The target is an EF-hand domain-containing protein from Ruegeria arenilitoris, and the chain used here may be only one domain of it. EF-hands are helix-loop-helix motifs, many of which bind calcium. The binder is a nanobody of 125 residues. Every structure and every binding effect described below was computed; none was measured at the bench.

Target sequence: MAFGKDGPLIKRSIKELLEKAGLEDDGLLDESEFIKILMHASAQRFGMAIELFFGATGIAKKYESQRLSIEHFAEGYYERMNCDDALNPFLSHDWRSIDTTIAMDRHIKESRQIRRRPRQS

Starting nanobody: QVQLVESGGGLVQAGGSLRLACIASGRTSDIKATAWFRQAPGKEREFVAAIRQVGGRTYYGESVKGRFTISRDNAKNTVYLQMNRLKPEDTAVYFCAAVLVLLYSLGSPSNYDFWGQGTQVTVSS

Predicted starting complex, target first:
Amino acid sequence: MAFGKDGPLIKRSIKELLEKAGLEDDGLLDESEFIKILMHASAQRFGMAIELFFGATGIAKKYESQRLSIEHFAEGYYERMNCDDALNPFLSHDWRSIDTTIAMDRHIKESRQIRRRPRQS
Amino acid sequence: QVQLVESGGGLVQAGGSLRLACIASGRTSDIKATAWFRQAPGKEREFVAAIRQVGGRTYYGESVKGRFTISRDNAKNTVYLQMNRLKPEDTAVYFCAAVLVLLYSLGSPSNYDFWGQGTQVTVSS
Repeated sequence: MAFGKDGPLIKRSIKELLEKAGLEDDGLLDESEFIKILMHASAQRFGMAIELFFGATGIAKKYESQRLSIEHFAEGYYERMNCDDALNPFLSHDWRSIDTTIAMDRHIKESRQIRRRPRQS
Repeated sequence: QVQLVESGGGLVQAGGSLRLACIASGRTSDIKATAWFRQAPGKEREFVAAIRQVGGRTYYGESVKGRFTISRDNAKNTVYLQMNRLKPEDTAVYFCAAVLVLLYSLGSPSNYDFWGQGTQVTVSS
């Protein structure tokens, strides 16, 4: 998974989803630095970048925001990864130094331990 | 431009309670976090508590955890600090501060852009 090759693809995918959701982003998704942060936070996993986006939109809707901002991504990341603020890539100017694979590996392992079964009708 | 005004300070007996308010005006929609700091005579400013605008997550200095509660009323642009079980060592000038950029470190005074004038809290034995 090449980091630089996935940036343009994720940007296009999220822009399409944002338009369908009817949210404004005030140019956030046009910032190449933000897209790099998003891919780093997802540990270069395209599906996780999409899940982080949906988490952020959920935060924006919960607070009735008309605009998706990096704050929504920061809170959504915290909720999903349960990390200290210093390890949250959306909160740090030096996000490149944060090892997001530790939190990601824990998250994936915990998600595999949770299974939903159909309810009896 | 953001202006912050503290109120609610005063003299209180040890074991008592006090509620501080920080009222924000101006471009309050730009605030990303609001914090309380305190400074006793001859000491550096000490982090007390902070609250984030989005998510409302709260943070406390170790010396006040379990005794102080920070909260926000968005309709009034006001952040409160409820101080319970006060001790003489809580005596200080309490300052409200706000930051307009998203930061992971909310405990450093140098990261805050706007400050109130401070309100005196004195806890007697």

Residues are numbered sequentially along each chain, so the nanobody numbers do not follow an antibody numbering scheme.

The site on the target mixes greasy and acidic surface. Its helices supply I59, Y63, I70, E71, H72, E75, Y78, F90 and L91, and its loops supply S65, D85, A86 and S92. The starting nanobody met this surface with all three of its CDR loops. It was the first parent, the design against which each candidate was compared.

The first candidate carried three replacements, G55I and R57W in CDR2 and Y104R in CDR3. In the parent, G55 made a backbone hydrogen bond to the target's Y63, R57 lay against Y78 and formed a salt bridge with D85, and Y104 covered D85, A86, L91 and S92 while sharing a backbone-to-backbone hydrogen bond with L91. Predicted affinity fell, and the parent stayed. The candidate's interface could not be modelled reliably, so its new contacts are unknown. One likely factor was the loss of the R57 charge opposite D85, though the three changes cannot be separated.

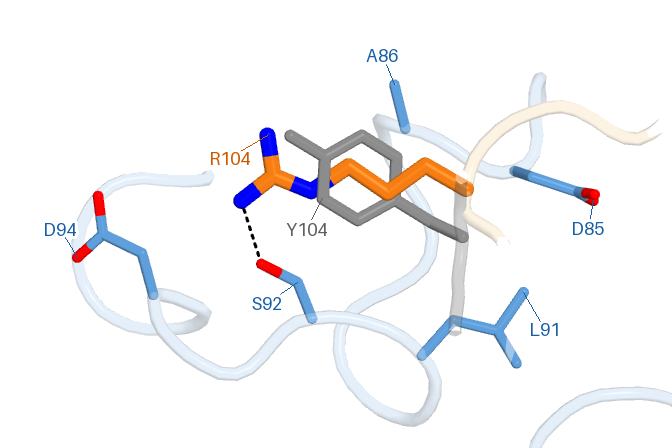
Close-up of Y104R near target residues D85, A86, L91, S92 and D94, with the old side chain in gray, the new one in orange and the target's residues in blue. Here and below, any dashes link polar atoms that lie close in one sampled model; the text follows the consensus of the predictions, so the two can differ.

The second candidate combined R57I with Y59R, both in CDR2. R57 had the contacts just described, and Y59 rested on the target's D85 and hydrogen-bonded to it. This was a poorer predicted binder, and the parent was kept. Again no dependable placement emerged. Isoleucine cannot pair with an acid, which may have hurt; the arginine brought in at 59 evidently did not make up for the combined change.

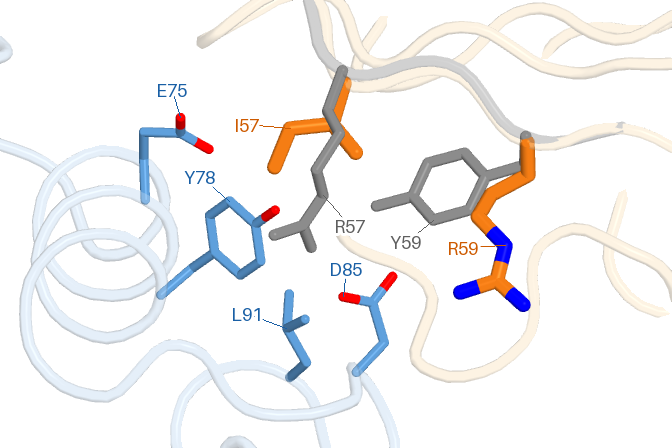
R57I and Y59R laid onto the parent's pose, with target residues E75, Y78, D85 and L91.

Next came R52S in CDR2 with Y104A in CDR3. R52 formed a salt bridge with the target's D85 and lay against L91, while Y104 held its broad contact with D85, A86, L91 and S92. The pair was predicted to be harmful, so neither replacement was carried forward. The model did not settle on a clear interface, but both new side chains are much smaller, and serine is uncharged. Lost contact area and lost charge are the plausible causes.

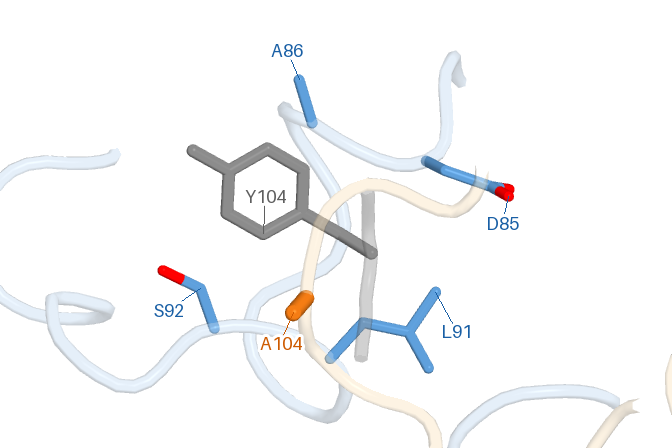
Y104A laid onto the parent's pose, beside target residues D85, A86, L91 and S92.

The same two positions were changed again, this time as R52I and Y104F. At stake were the R52 salt bridge to the target's D85 and the tyrosine's contacts around L91. Predicted affinity was lower than the parent's, which remained in place. No trustworthy set of new contacts was available. Isoleucine keeps some greasy bulk but has no charge for D85, a probable part of the loss; the share due to phenylalanine, which lacks only tyrosine's hydroxyl, is unclear.

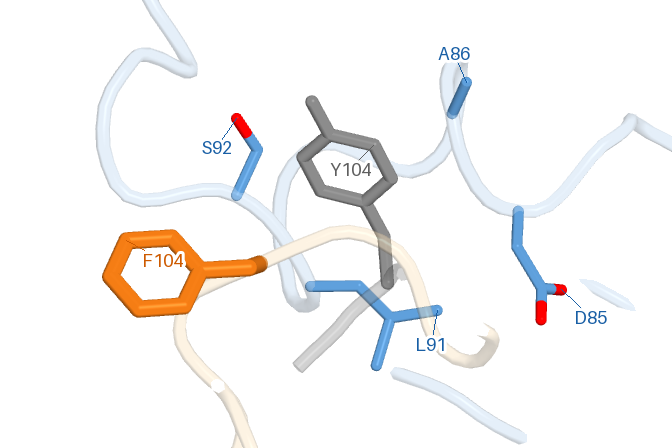
Y104F laid onto the parent's pose, with target residues D85, A86, L91 and S92.

Attention then moved to L100A and L103I, two conservative replacements in CDR3. L100 had no lasting contact with the target, and L103 only grazed the target's L91. The pair was predicted to be harmless, with affinity essentially unchanged, and the parent was retained. A100 still stood clear of the target and I103 still grazed L91. That fits the result: little was touched, so little was there to lose.

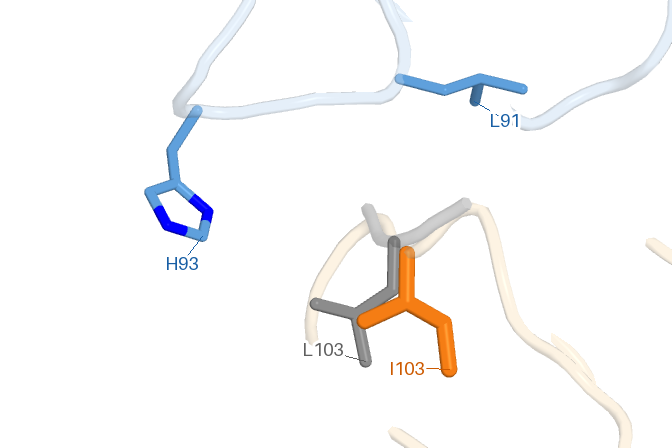
Close-up of L103I near target residues L91 and H93.

The next candidate joined V54I in CDR2 to Y104P in CDR3. V54 lay against the target's E71, and Y104 made its wide contact and backbone hydrogen bond at L91. Predicted affinity rose, and both replacements entered the new parent. I54 now reached Y63 and E75 as well as E71, whereas P104 kept only L91 and lost the backbone hydrogen bond. The larger greasy side chain at 54 probably helped, but the pair was not tested apart.

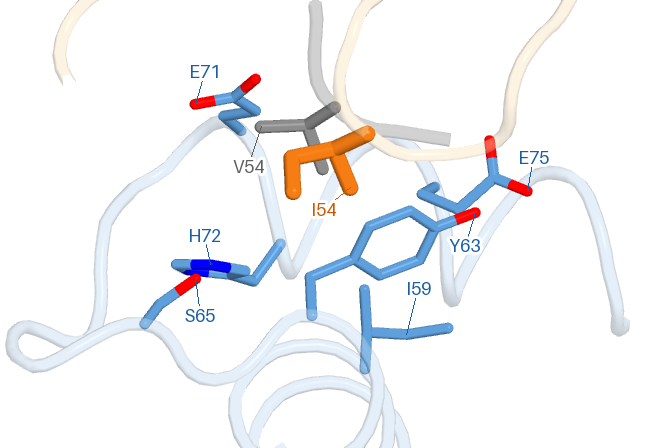
Close-up of V54I among target residues I59, Y63, S65, E71, H72 and E75.

Three replacements followed: K32N in CDR1, I54Y in CDR2 and L102H in CDR3. K32 formed a salt bridge with the target's E71, I54 covered Y63, E71 and E75, and L102 sat on I70, E71 and L91. This candidate was a far poorer predicted binder, and the parent went forward unaltered. Its interface was too uncertain to read. Asparagine has no charge to offer E71, and a polar histidine suits the greasy I70 and L91 less well than leucine, so several losses may have added up.

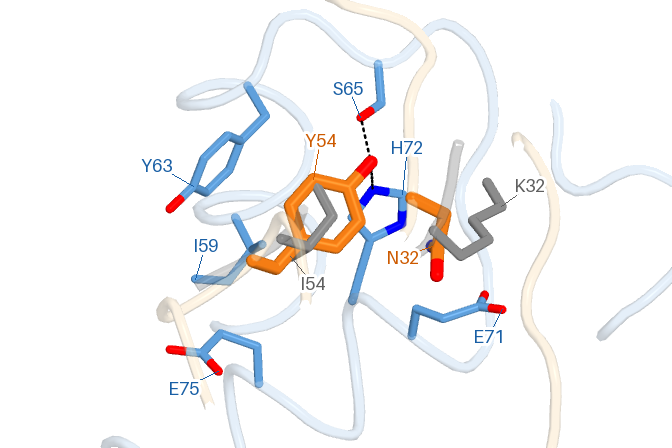
Close-up of I54Y and K32N near target residues I59, Y63, S65, E71, H72 and E75.

Two neighbours in CDR3 were then made more polar, L102T and L103Q. L102 lay on the target's I70, E71 and L91, while L103 made only slight contact with L91. The pair was predicted to be helpful, and both replacements were kept in the parent. T102 gained a hydrogen bond to E71 and still touched L91; Q103 remained marginal, near L91 and H93. A polar group facing an acidic residue is a reasonable explanation, though the contribution of Q103 is unknown.

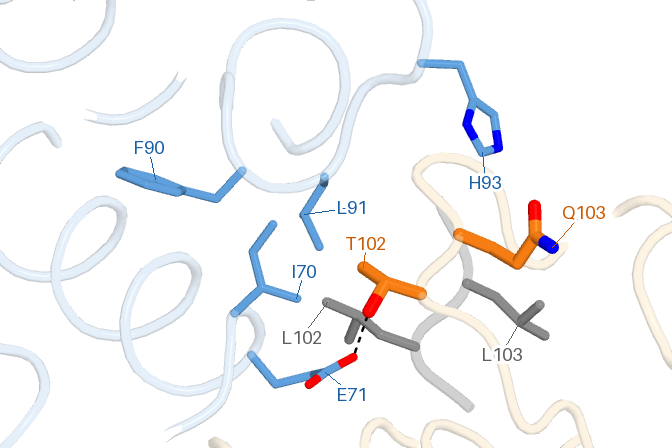
Close-up of L102T and L103Q near target residues I70, E71, F90, L91 and H93.

Another three-part candidate carried I54L and R57Q in CDR2 and P104E in CDR3. In this parent I54 met the target's Y63, E71 and H72, R57 kept its salt bridge to D85, and P104 lay on L91, S92 and H93. Predicted affinity fell steeply, and none of the three was adopted. The new contacts could not be assigned with any assurance. Glutamine removes the charge that faced D85, and glutamate adds a negative one close to that same acid; both are unfavourable on simple electrostatic grounds.

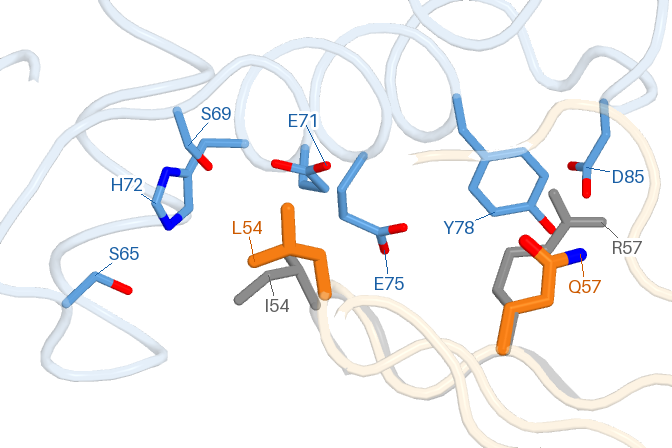
I54L and R57Q laid onto the parent's pose, with target residues S65, S69, E71, H72, E75, Y78 and D85.

I54S, T102F and P104V were tried next. I54 and P104 had the contacts just given, and T102 held its hydrogen bond to the target's E71 while touching L91. The combination was predicted to be strongly harmful, leaving the parent as it was. No firm interface was modelled. Serine is too small and polar to replace isoleucine's greasy surface, and phenylalanine cannot hydrogen-bond to E71 through its side chain, so either change could have contributed.

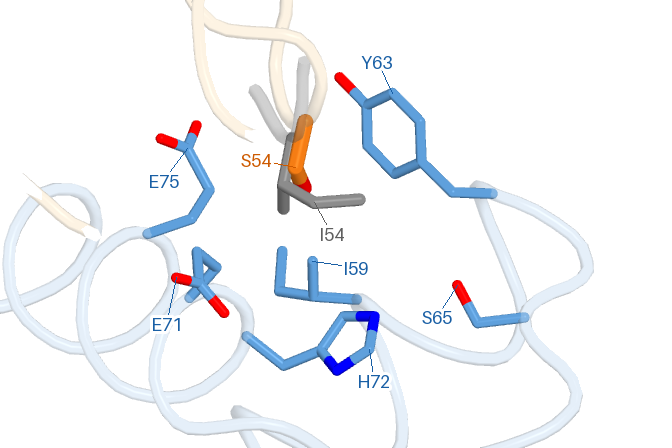
I54S laid onto the parent's pose, among target residues I59, Y63, S65, E71, H72 and E75.

The following candidate brought together K32I in CDR1 with V101T and P104Y in CDR3. K32 formed a salt bridge with the target's E71, V101 had no steady contact, and P104 lay on L91, S92 and H93. It was a better predicted binder, and all three replacements were carried forward. I32 still rested on E71 without the salt bridge, and T101 touched nothing lasting. Y104 recovered D85, A86, L91, S92 and the backbone hydrogen bond, while R57 added a salt bridge to E75. The tyrosine's broader contact may have outweighed the lost lysine charge.

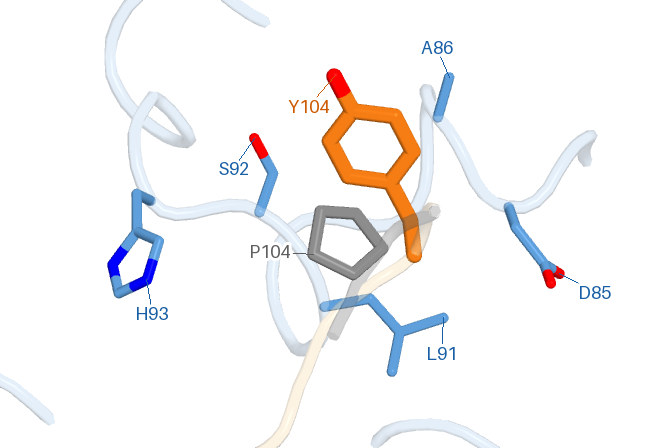
Close-up of P104Y near target residues D85, A86, L91, S92 and H93.

I32Y and Y104F were paired in the next candidate. The parent's I32 lay against the target's E71, and Y104 had just regained its place over D85, A86, L91 and S92. Predicted affinity was far lower, and the parent stood. The modelled placement was too doubtful to show where the new side chains went. Both replacements are aromatic, so loss of greasy character is not an obvious cause; the drop has no clear explanation here.

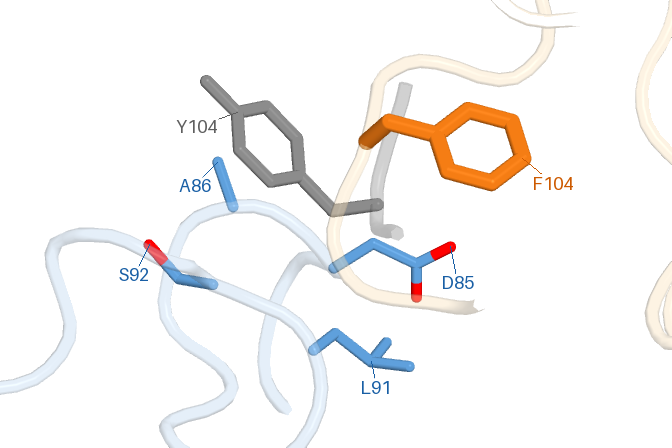
Y104F laid onto the parent's pose, with target residues D85, A86, L91 and S92.

Two subtle swaps came next, I32L in CDR1 and I54M in CDR2. I32 touched the target's E71, and I54 now covered Y63, E71, H72 and E75. Despite the likeness of these side chains, the pair was predicted to be severely harmful and was dropped. L32 and M54 touched exactly the same target residues as their predecessors. The contacts therefore do not explain the fall, though a difference in side-chain shape or flexibility is possible.

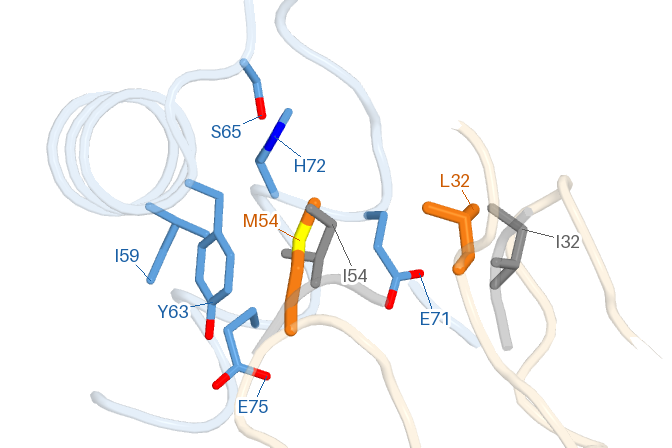
Close-up of I54M and I32L near target residues I59, Y63, S65, E71, H72 and E75.

I32M was then combined with R52I. I32 rested on the target's E71; R52 supplied the salt bridge to D85 and contact with L91. The result was a much poorer predicted binder, and the parent was unchanged. Its interface could not be resolved with confidence. Loss of the positive charge facing D85 is the simplest candidate cause, although methionine at 32 may also have played a part.

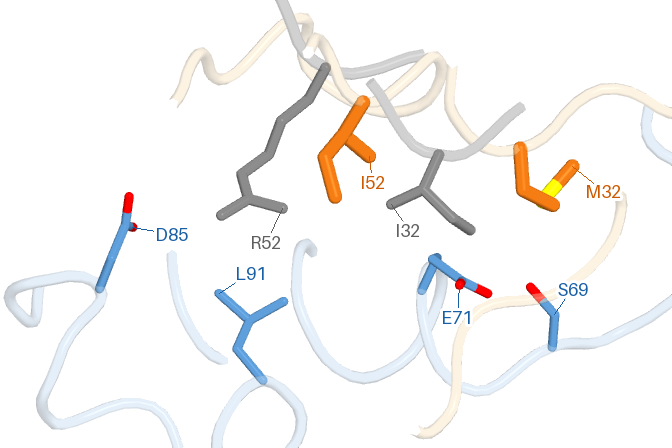
Close-up of R52I and I32M near target residues S69, E71, D85 and L91.

I54M returned alongside R57K, both in CDR2. I54 covered the target's Y63, E71, H72 and E75, while R57 bridged two acids, E75 and D85, and lay against Y78. Predicted affinity dropped sharply, so the parent kept both original residues. The new contacts were left unsettled by the model. Lysine preserves the positive charge, so charge alone cannot account for the result, and the two replacements cannot be told apart.

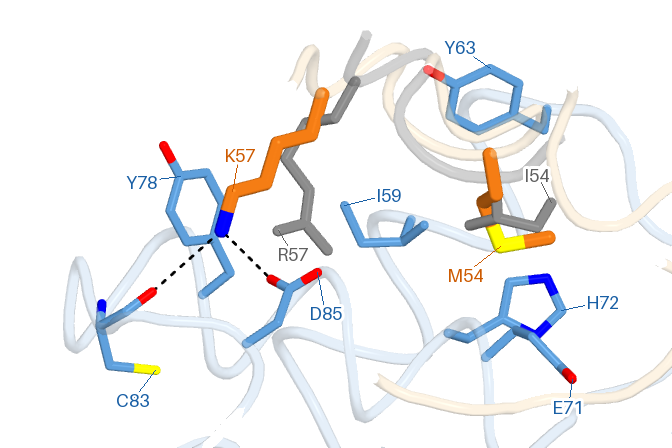
Close-up of I54M and R57K near target residues I59, Y63, E71, H72, Y78, C83 and D85.

Next, I54Y was joined to Y59L. I54 had the contacts above, and Y59 both rested on the target's D85 and hydrogen-bonded to it. The pair was predicted to be very harmful, and neither replacement was kept. Y54 actually gained ground, adding I59 and a hydrogen bond to H72, but L59 made no lasting contact. Leucine's inability to hydrogen-bond to D85 through its side chain is a likely contributor; extra contacts at 54 did not rescue the design.

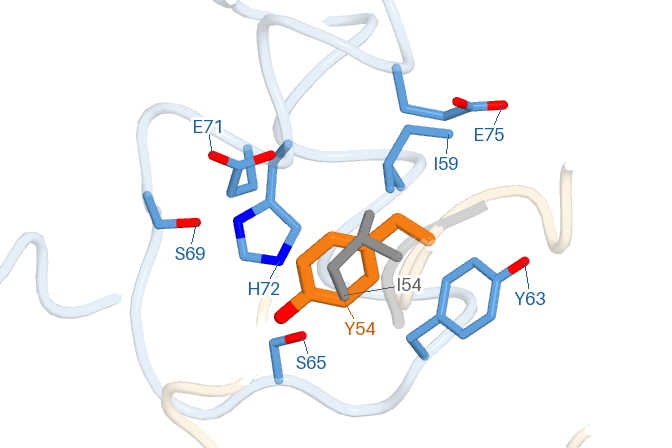
Close-up of I54Y among target residues I59, Y63, S65, S69, E71, H72 and E75.

Q53R in CDR2 and S105D in CDR3 introduced two charged residues at the edge of the interface. Q53 made only a fleeting approach to the target's Y63, and S105 had no steady contact. Predicted affinity rose, and both replacements joined the parent. R53 stayed just as peripheral and D105 still touched nothing lasting, while T102 lost its contact with I70. Nothing in these contacts accounts for the gain.

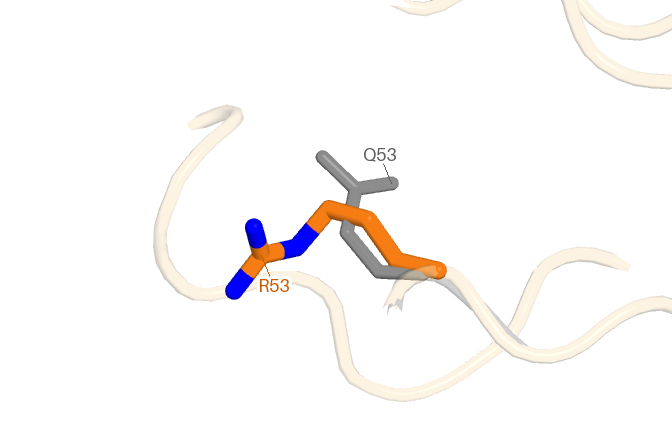
Close-up of Q53R, with no target residue close enough to be drawn.

The last candidate paired R52Y with Y104D. R52 held the salt bridge to the target's D85 and touched L91, and Y104 covered D85, A86, L91 and S92 with its backbone hydrogen bond to L91. Predicted affinity was far lower, and the parent survived. Y52 kept contact with L91 and hydrogen-bonded to D85, but D104 was reduced to S92. Losing the positive charge at 52 and the aromatic surface at 104 probably both counted, with a new negative charge near D85 as a further burden.

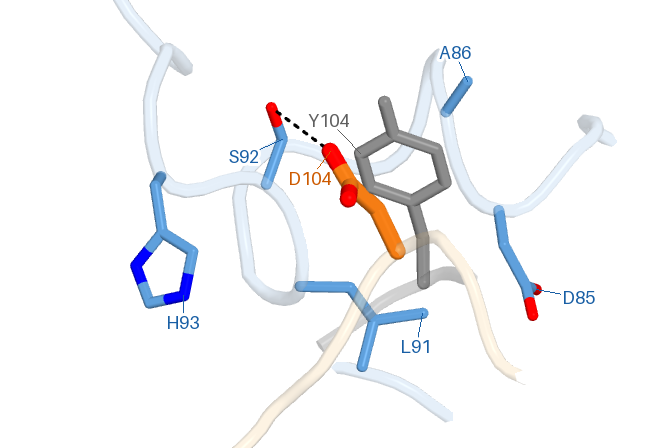
Close-up of Y104D near target residues D85, A86, L91, S92 and H93.

The overall best design was therefore the parent that took in Q53R and S105D. Relative to the start it carried K32I, Q53R, V54I, V101T, L102T, L103Q and S105D, with tyrosine restored at 104. It was a far better predicted binder than the starting nanobody, although its modelled interface deserves only moderate confidence.

Final sequence: QVQLVESGGGLVQAGGSLRLACIASGRTSDIIATAWFRQAPGKEREFVAAIRRIGGRTYYGESVKGRFTISRDNAKNTVYLQMNRLKPEDTAVYFCAAVLTTQYDLGSPSNYDFWGQGTQVTVSS

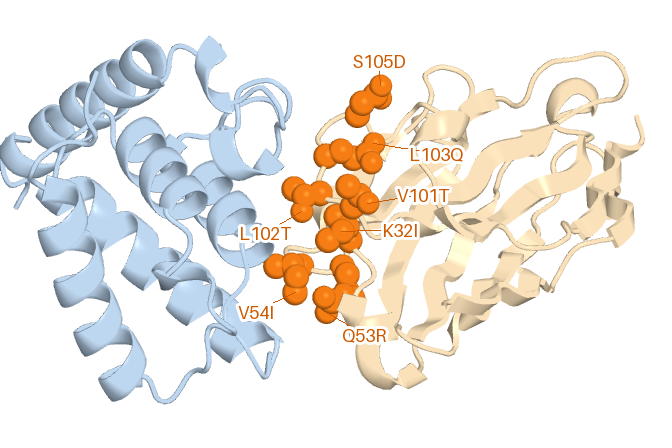
The whole final complex, with the target in pale blue, the binder in pale orange and the side chains that differ from the start shown as orange spheres.

What this target wants, as far as the predictions go, is a binder that answers its acids and covers its greasy patches together. Binder positions 52 and 57 favor arginine, facing the target's D85 and, from 57, E75 too. Every replacement tried at either position accompanied a loss, including lysine at 57, so a positive charge alone may not suffice. Y59 is best left to hold D85, since both arginine and leucine there came with losses.

Position 54 favors isoleucine against Y63, E71, H72 and E75; leucine, methionine, serine and tyrosine all appeared in losing candidates, even when contacts were kept or gained. Position 104 favors tyrosine over D85, A86, L91 and S92. Proline was tolerated there in one improved combination, but acidic, small or otherwise altered side chains were not. At 102, threonine, able to hydrogen-bond to E71, is preferred to histidine or phenylalanine. At 32, isoleucine was the choice that advanced, even at the cost of a salt bridge. G55, with its backbone hydrogen bond to Y63, is prudently left alone.

Things to avoid are uncharged residues at 52 and 57, acids at 104, and the assumption that a similar side chain is a safe one. Most replacements were tested in company, so these preferences describe combinations more firmly than single residues. The gain with R53 and D105 is a reminder that positions beyond the main contacts can matter in the predictions without showing why.